The target is an HTH cro/C1-type domain-containing protein from Bacillota.

Target sequence: MPNAYIELIDSLILQRQALKISQRELASAAGISWTEVALMEQKKHMVQLRALLRIAAALNCKLVAVSVE

Starting nanobody, numbered sequentially along the chain: DVQLVESGGGLVQPGGSLRLSCAASGRTFSDYIMGWFRQAPGKEREFVVAITSSGSTYDAVSLEGRFTISRDNAKNTVYLQINSLRPEDTAVYYCASGDYLLEINGKYRLGNAYWGQGTLVTVSS

Structure prediction before any mutation:
């Protein structure tokens, strides 16, 4: 699992915590399963890009750019 | 490992211009997102401008387009052109290299970033 992905997930966790919303509330706002949010935050597997972008949008975050390396 | 060295800071008059440089080693900067941040006394470090590996640029809207990033691939160097300088632009300017750019509540953050030591820009008459 790439370091950039791990760090990005940690940033999203911090943002969820700063907003004081639960994984369940985030999943509802993002329109995805609660299990997928929980597994993403546990870093058990890399989520699909669509899910990642929905989660980021629900946190009022935009993934603007990613390095090509 | 990765080293970023800023230069070009100094004392300038309001309305003036200045060009900062950032030399990168241990990393081919064209493969990464490069950015400039600044930190004024008593304030948090804030985003100024970034350039992606594909050459797209992003700037802080509050800076009204006065800050322009560019690069020289042959020298593994990025530049920050600062125009129409104001006293509130006084800060330590940091070059950074990172893996992604994330916007949170209108503020940009450079993920997994390496930082230079900073170069001081002072704007006063």
């Amino acid at each position: 699992m790439p370091n950039a992905y791990i760090e990005l997930i940690d940033s999203l966790i911090l943002q969820r915590q700063a907003l004081k919303i639960s994984q369940r509330e985030l999943a509802s706002a993002a329109g995805i399963s609660w299990t997928e949010v929980a597994l993403m935050e546990q870093k058990k597997h890399m989520v699909q890009l669509r899910a990642l972008l929905r989660i980021a949008a629900a946190l009022n975050c935009k993934l603007v750019a990613v390095s090509v390396e | 490992d990765v080293q970023l060295v800023e230069s070009g800071g100094g004392l300038v008059q309001p309305g003036g211009s200045l060009r900062l440089s950032c030399a990168a080693s241990g990393r081919t900067f064209s493969d990464y997102i490069m950015g400039w941040f600044r930190q004024a006394p008593g304030k948090e470090r804030e985003f100024v401008v970034a350039i992606t590996s594909s050459g797209s640029t992003y700037d802080a809207v509050s800076l009204e387009g006065r800050f322009t990033i560019s690069r020289d691939n042959a020298k593994n160097t990025v530049y920050l052109q600062i125009n129409s300088l104001r006293p509130e632009d006084t800060a330590v300017y940091y070059c950074a290299s990172g893996d992604y750019l994330l916007e949170i509540n209108g503020k940009y953050r450079l993920g997994n970033a390496y930082w230079g030591q900073g170069t001081l820009v002072t704007v006063s008459s």

All structures, and all judgments of whether a change raises, lowers or preserves binding, are computed rather than measured.

The first trial changes the binder's Asn112 to Asp, in CDR3, and the variant is predicted to bind far more weakly. Asn112 only grazes the target's Asn3 and Glu7, and with Asp there the binder cannot be placed reliably. Repulsion between the new carboxylate and Glu7 is a plausible cause. The starting design remains the current lead.

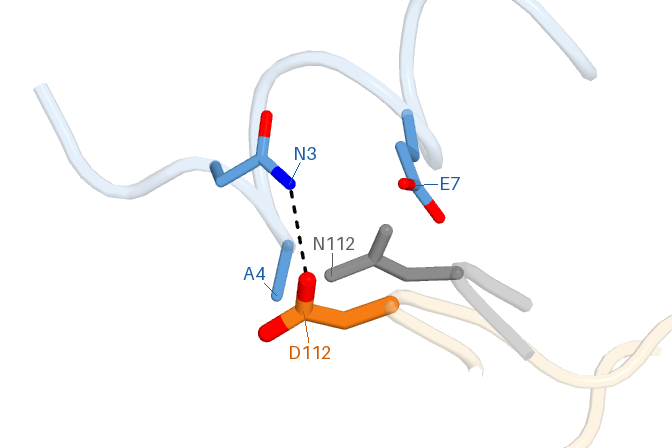
Asn112 to Asp beside target Asn3, Ala4 and Glu7, with the old side chain gray, the new one orange and the target's residues blue. Each close-up shows one of several predicted models, with close polar atoms joined by dashes; the description keeps to bonds found in a majority of the models.

Changing Asp31 to Pro, in CDR1, is predicted to stabilize the complex. Asp31 rests against the target's terminal Glu69. Proline keeps that contact, packs against target Val68 as well, and forms a main-chain hydrogen bond with it. Its ring restricts the backbone, which may hold CDR1 in a shape that suits the target's tail. This variant becomes the current lead.

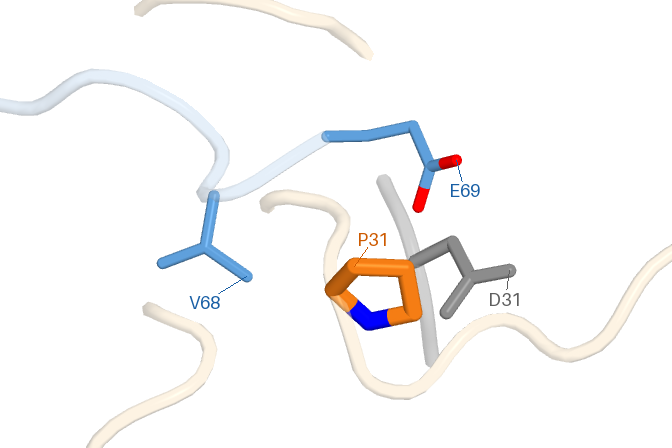
Asp31 to Pro, with target Val68 and Glu69.

In CDR3, Tyr100 to Phe is predicted to be neutral. Either ring packs against the target's Ala4 and Leu8, in a helix, and Leu63 and Val66, in a strand. Removing the hydroxyl costs a hydrogen bond to the Leu8 backbone, so the ring seems to supply most of what this position contributes. The current lead keeps Tyr100.

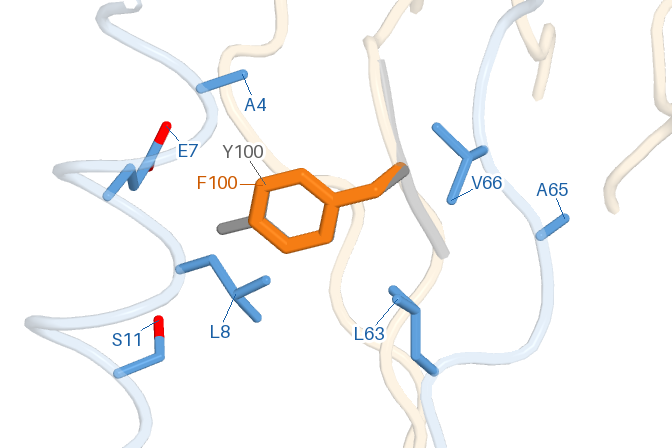
Tyr100 to Phe among target Ala4, Glu7, Leu8, Leu63 and Val66.

The next trial pairs Ser53 to Gly, in CDR2, with Asn112 to Tyr, and is expected to reduce affinity greatly. In the current lead, Ser53 just brushes target Val68, while Asn112 hydrogen-bonds to target Asn3, lies against Ala4 and Glu7, and bonds to Glu7 through its backbone. The variant yields no trustworthy model of the complex. Tyrosine may crowd the helix, or glycine may loosen CDR2, but their effects cannot be separated. Neither is kept.

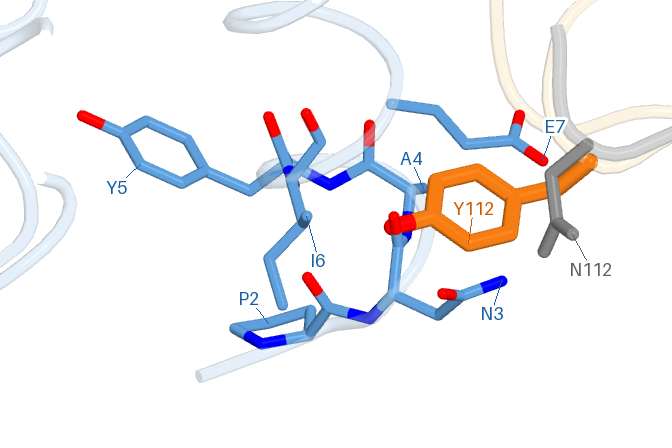
Asn112 to Tyr, overlaid on the earlier design's pose, with target residues Pro2 through Glu7.

With Glu103 to Trp, in CDR3, the nanobody is predicted to bind much worse. Glu103 pairs its backbone with that of target Lys62 and also forms a salt bridge with it. The tryptophan variant has no well-defined bound position, perhaps because a bulky, uncharged ring cannot stand in for that charge pairing. Glu103 stays.

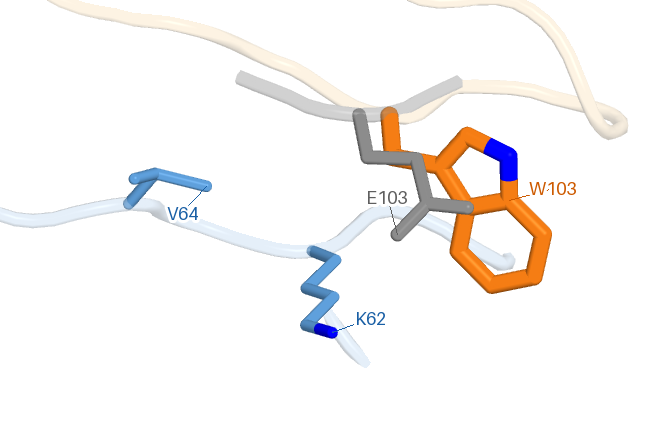
Glu103 to Trp near target Lys62 and Val64.

Another CDR3 replacement, Asp99 to Leu, is expected to leave affinity about the same. Both residues touch target Ala4 and share a main-chain hydrogen bond with target Ser67, and leucine adds packing against Ser67. Elsewhere, the binder's Pro31 trades its contacts with target Val68 for a hydrogen bond to Ser67, and the binder's Arg109 loses its bond to target Ser11. Gains and losses may cancel, and the current lead is unchanged.

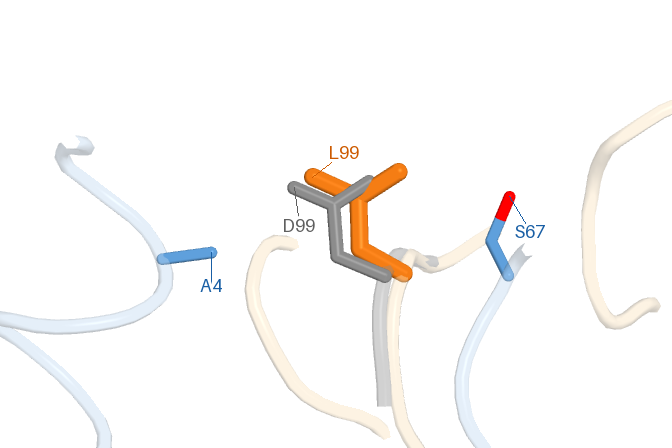
Asp99 to Leu, with target Ala4 and Ser67.

Ile33 to Leu, in CDR1, together with Tyr58 to Arg, in CDR2, is predicted to destabilize the complex severely. The original residues cover a nonpolar stretch of the target's strand, Ile33 on Ala65 and Val66, and Tyr58 on Val64. The variant's placement is too uncertain to read contacts from. Altered branching at 33 or a charge beside Val64 could each spoil the fit. Both replacements are dropped.

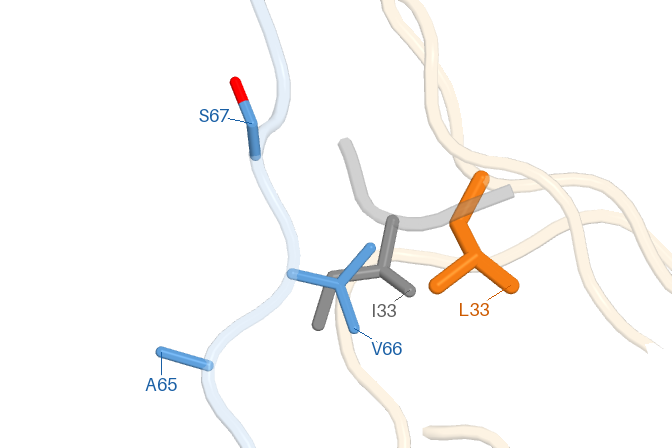
Ile33 to Leu alongside target Ala65, Val66 and Ser67.

Combining Thr52 to Gln, in CDR2, with Tyr108 to Leu, in CDR3, is predicted to be strongly deleterious. Thr52 hardly reaches target Ala65, whereas Tyr108 sits against target Val64. No dependable binding mode emerges for the variant. Losing the ring beside Val64 may be responsible, though the longer glutamine could also interfere. The pair is not carried forward.

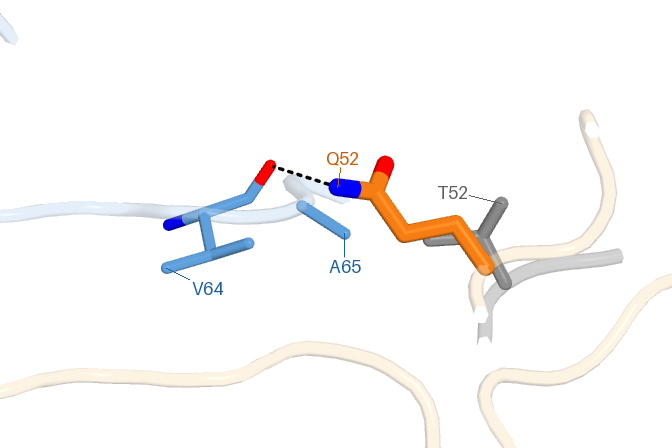
Thr52 to Gln, with target Val64 and Ala65.

Asn112 to Ser is predicted to have little effect on binding. Serine gives up the hydrogen bond to target Asn3 and the packing against target Glu7, but it keeps the Ala4 contact and the backbone bond to Glu7, and its hydroxyl now bonds to Glu7 too. Set beside the Asp and Tyr trials, this suggests that a small, uncharged polar residue suits the site. The current lead retains Asn112.

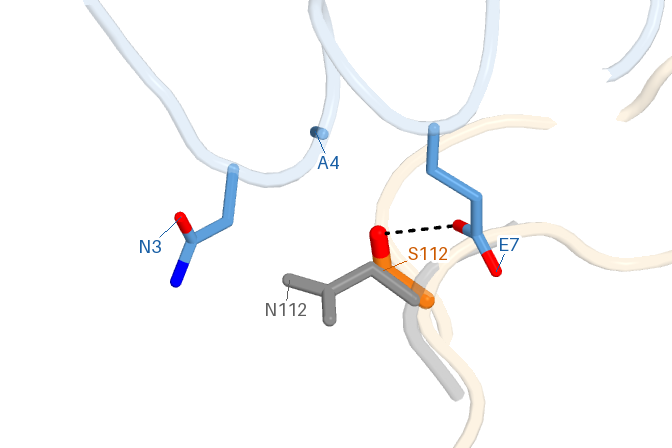
Asn112 to Ser next to target Asn3, Ala4 and Glu7.

On its own, Tyr108 to Met is expected to reduce affinity sharply. Tyrosine leans on target Val64, and with methionine the binder has no clear place on the target. Since the leucine-containing variant fares similarly, hydrophobic character alone appears insufficient here, and the flat ring may be needed to cover Val64 or to support CDR3. Tyr108 is retained.

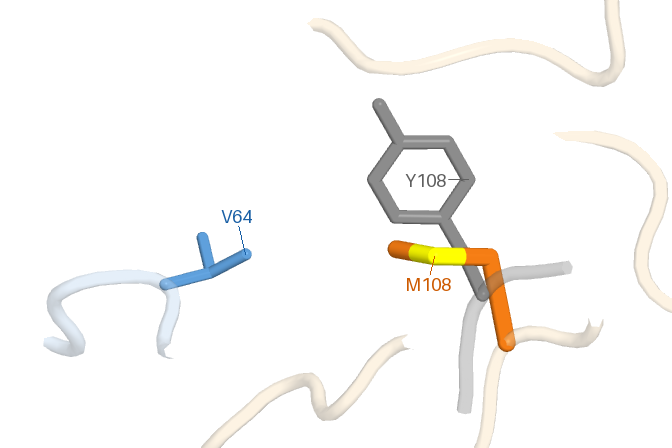
Tyr108 to Met, with target Val64.

A variant carrying Asp99 to Glu and Arg109 to Lys, both in CDR3, is predicted to bind more tightly. Each replacement preserves charge and contacts: Glu99 still touches target Ala4 and bonds to Ser67 through its backbone, and Lys109 still hydrogen-bonds to target Ser11. The new feature is a main-chain hydrogen bond between the binder's Asn105 and the target's Asn60. The loop may settle a little differently, but the contacts do not show which replacement matters. Both enter the current lead.

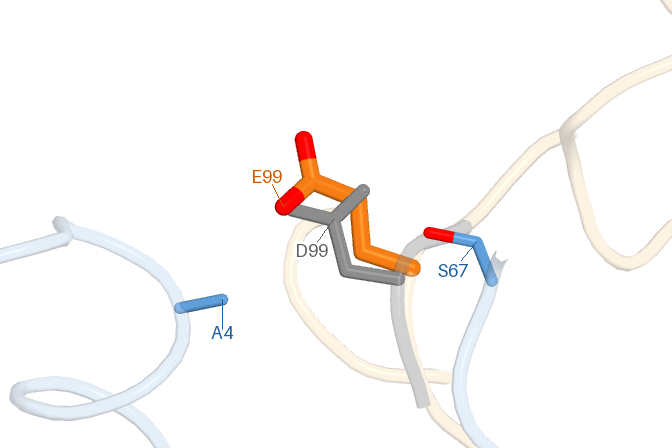
Asp99 to Glu beside target Ala4 and Ser67.

Gly98 to Gln with Leu101 to Tyr, again in CDR3, gives a design predicted to bind far worse. Gly98 makes only marginal contact with target Ser67. Leu101 pairs its backbone with target Val64 and Ala65 and packs against Val64. The variant cannot be modelled on the target with any certainty. Either larger side chain might push the loop off the strand, and neither is adopted.

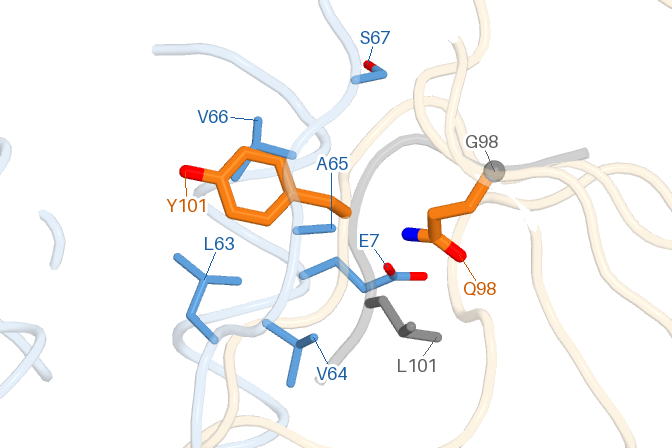
Leu101 to Tyr and Gly98 to Gln, overlaid on the earlier design's pose, with target Glu7 and Leu63 through Ser67.

In CDR2, Tyr58 to Leu is predicted to be highly deleterious. Tyr58 lies against target Val64, and the leucine variant lacks a reliable bound arrangement. Leucine is nonpolar but shorter, so the ring's reach and flat face probably matter, a reading that also fits the earlier trial containing Arg58. The current lead keeps its tyrosine.

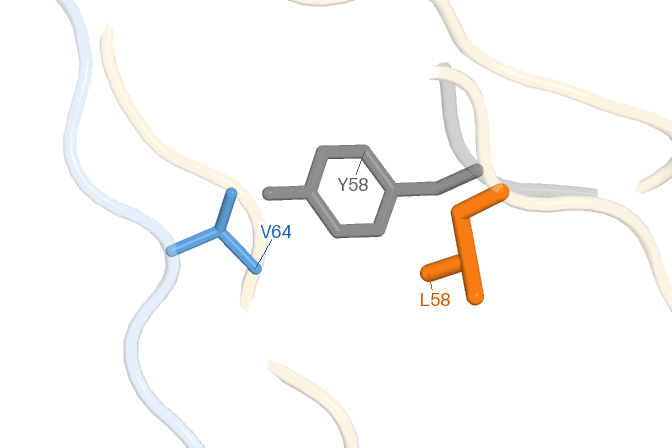
Tyr58 to Leu, with target Val64.

Changing Gly111 to Ala, in CDR3, is predicted to destabilize the complex greatly. Gly111 scarcely meets target Glu7, and the alanine variant's position on the target is unresolved. So slight a contact does not explain the result. The loop may need backbone angles that favor glycine, or lack room for a methyl group. Gly111 stays.

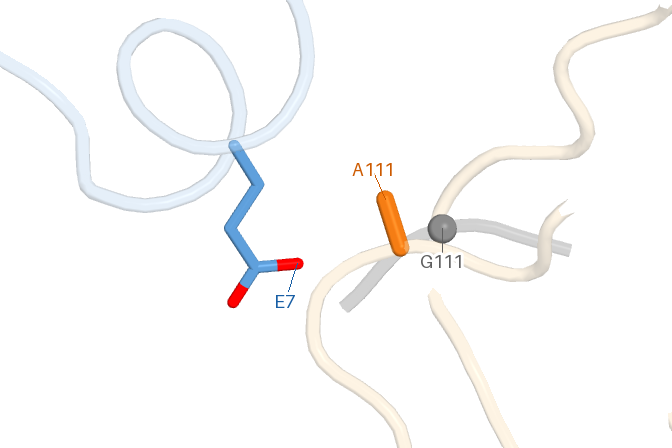
Gly111 to Ala near target Glu7.

With Asn105 to Ile, in CDR3, the binder is predicted to bind more weakly. Asn105 hydrogen-bonds to target Asn60 through both main chain and side chain, whereas isoleucine merely rests against it. The binder's Leu102 gains contact with target Cys61, but its Tyr108 loses contact with target Val64. The added packing apparently does not repay these losses, and the replacement is discarded.

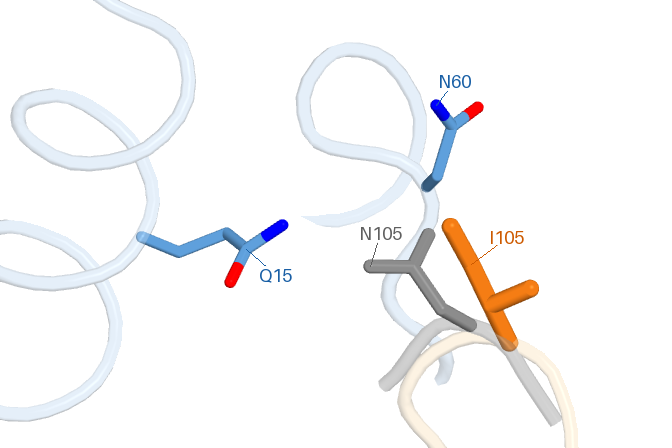
Asn105 to Ile, with target Gln15 and Asn60.

Tyr100 to Phe, now made alongside Glu99 and Lys109, is expected to enhance affinity. Here tyrosine hydrogen-bonds to target Glu7 and the Leu8 backbone. Phenylalanine loses those bonds and the Val66 contact, stays on Ala4, Leu8 and Leu63, and packs against Glu7. The binder's Lys109 also comes to lie against Glu7, while its Asn105 loses the main-chain bond to target Asn60. Removing the hydroxyl may free Glu7 to pair with the lysine, which could explain why the same replacement is neutral alongside Asp99 and Arg109. Phe100 is kept.

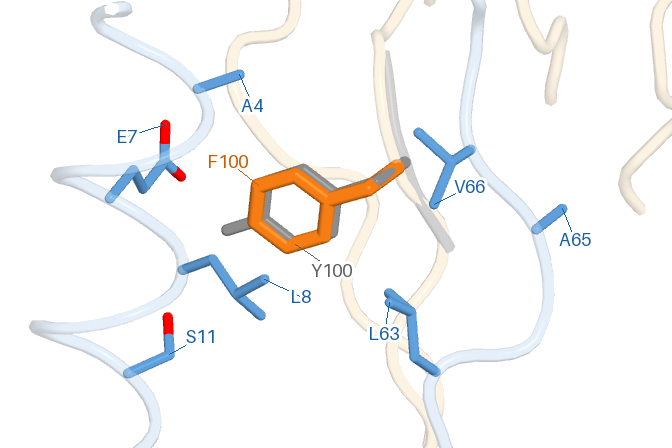
Tyr100 to Phe amid target Ala4, Glu7, Leu8, Ser11, Leu63 and Val66.

The best design overall carries Asp31 to Pro, Asp99 to Glu, Tyr100 to Phe and Arg109 to Lys. It is predicted to bind far better than the starting nanobody, although its interface is modelled with only moderate confidence.

Final sequence: DVQLVESGGGLVQPGGSLRLSCAASGRTFSPYIMGWFRQAPGKEREFVVAITSSGSTYDAVSLEGRFTISRDNAKNTVYLQINSLRPEDTAVYYCASGEFLLEINGKYKLGNAYWGQGTLVTVSS

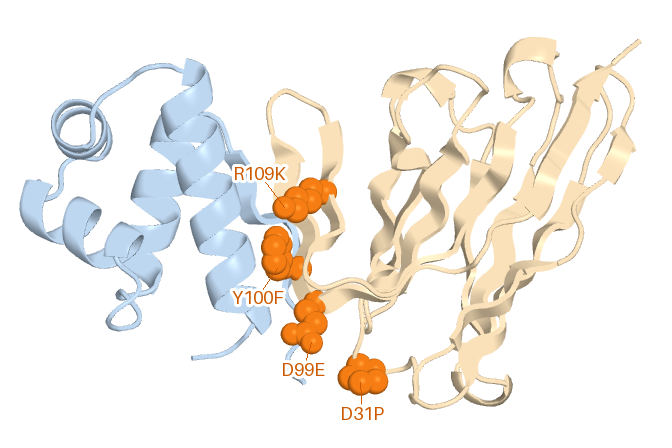
The whole final complex, with the target pale blue, the binder pale orange and the side chains that differ from the start as orange spheres.

Against this target, the predictions favor a CDR3 that runs along the stretch from Lys62 to Ser67, held by main-chain hydrogen bonds from binder positions 99, 101 and 103. Nonpolar side chains bridge the target's helix and strand: the binder's Phe100 and Leu102 meet Leu8 and Leu63, and its Ile104 meets Gln15 and Cys61. Tyrosines at binder positions 58 and 108 are favored against target Val64, with the binder's Ile33 on Ala65 and Val66 and its Pro31 beside Glu69. The polar pairings match binder Glu103 with target Lys62, binder Asn105 with target Asn60, and binder Lys109 with target Glu7 in a salt bridge.

The predictions disfavor replacing either tyrosine with an aliphatic residue, as well as tryptophan at 103, isoleucine at 105 and even alanine in place of Gly111. Position 112 accepts Asn or Ser, but an acid there is best avoided. Added bulk at 52, 98, 101 or 112, leucine at 33 and glycine at 53 are also suspect, though the evidence comes only from paired replacements.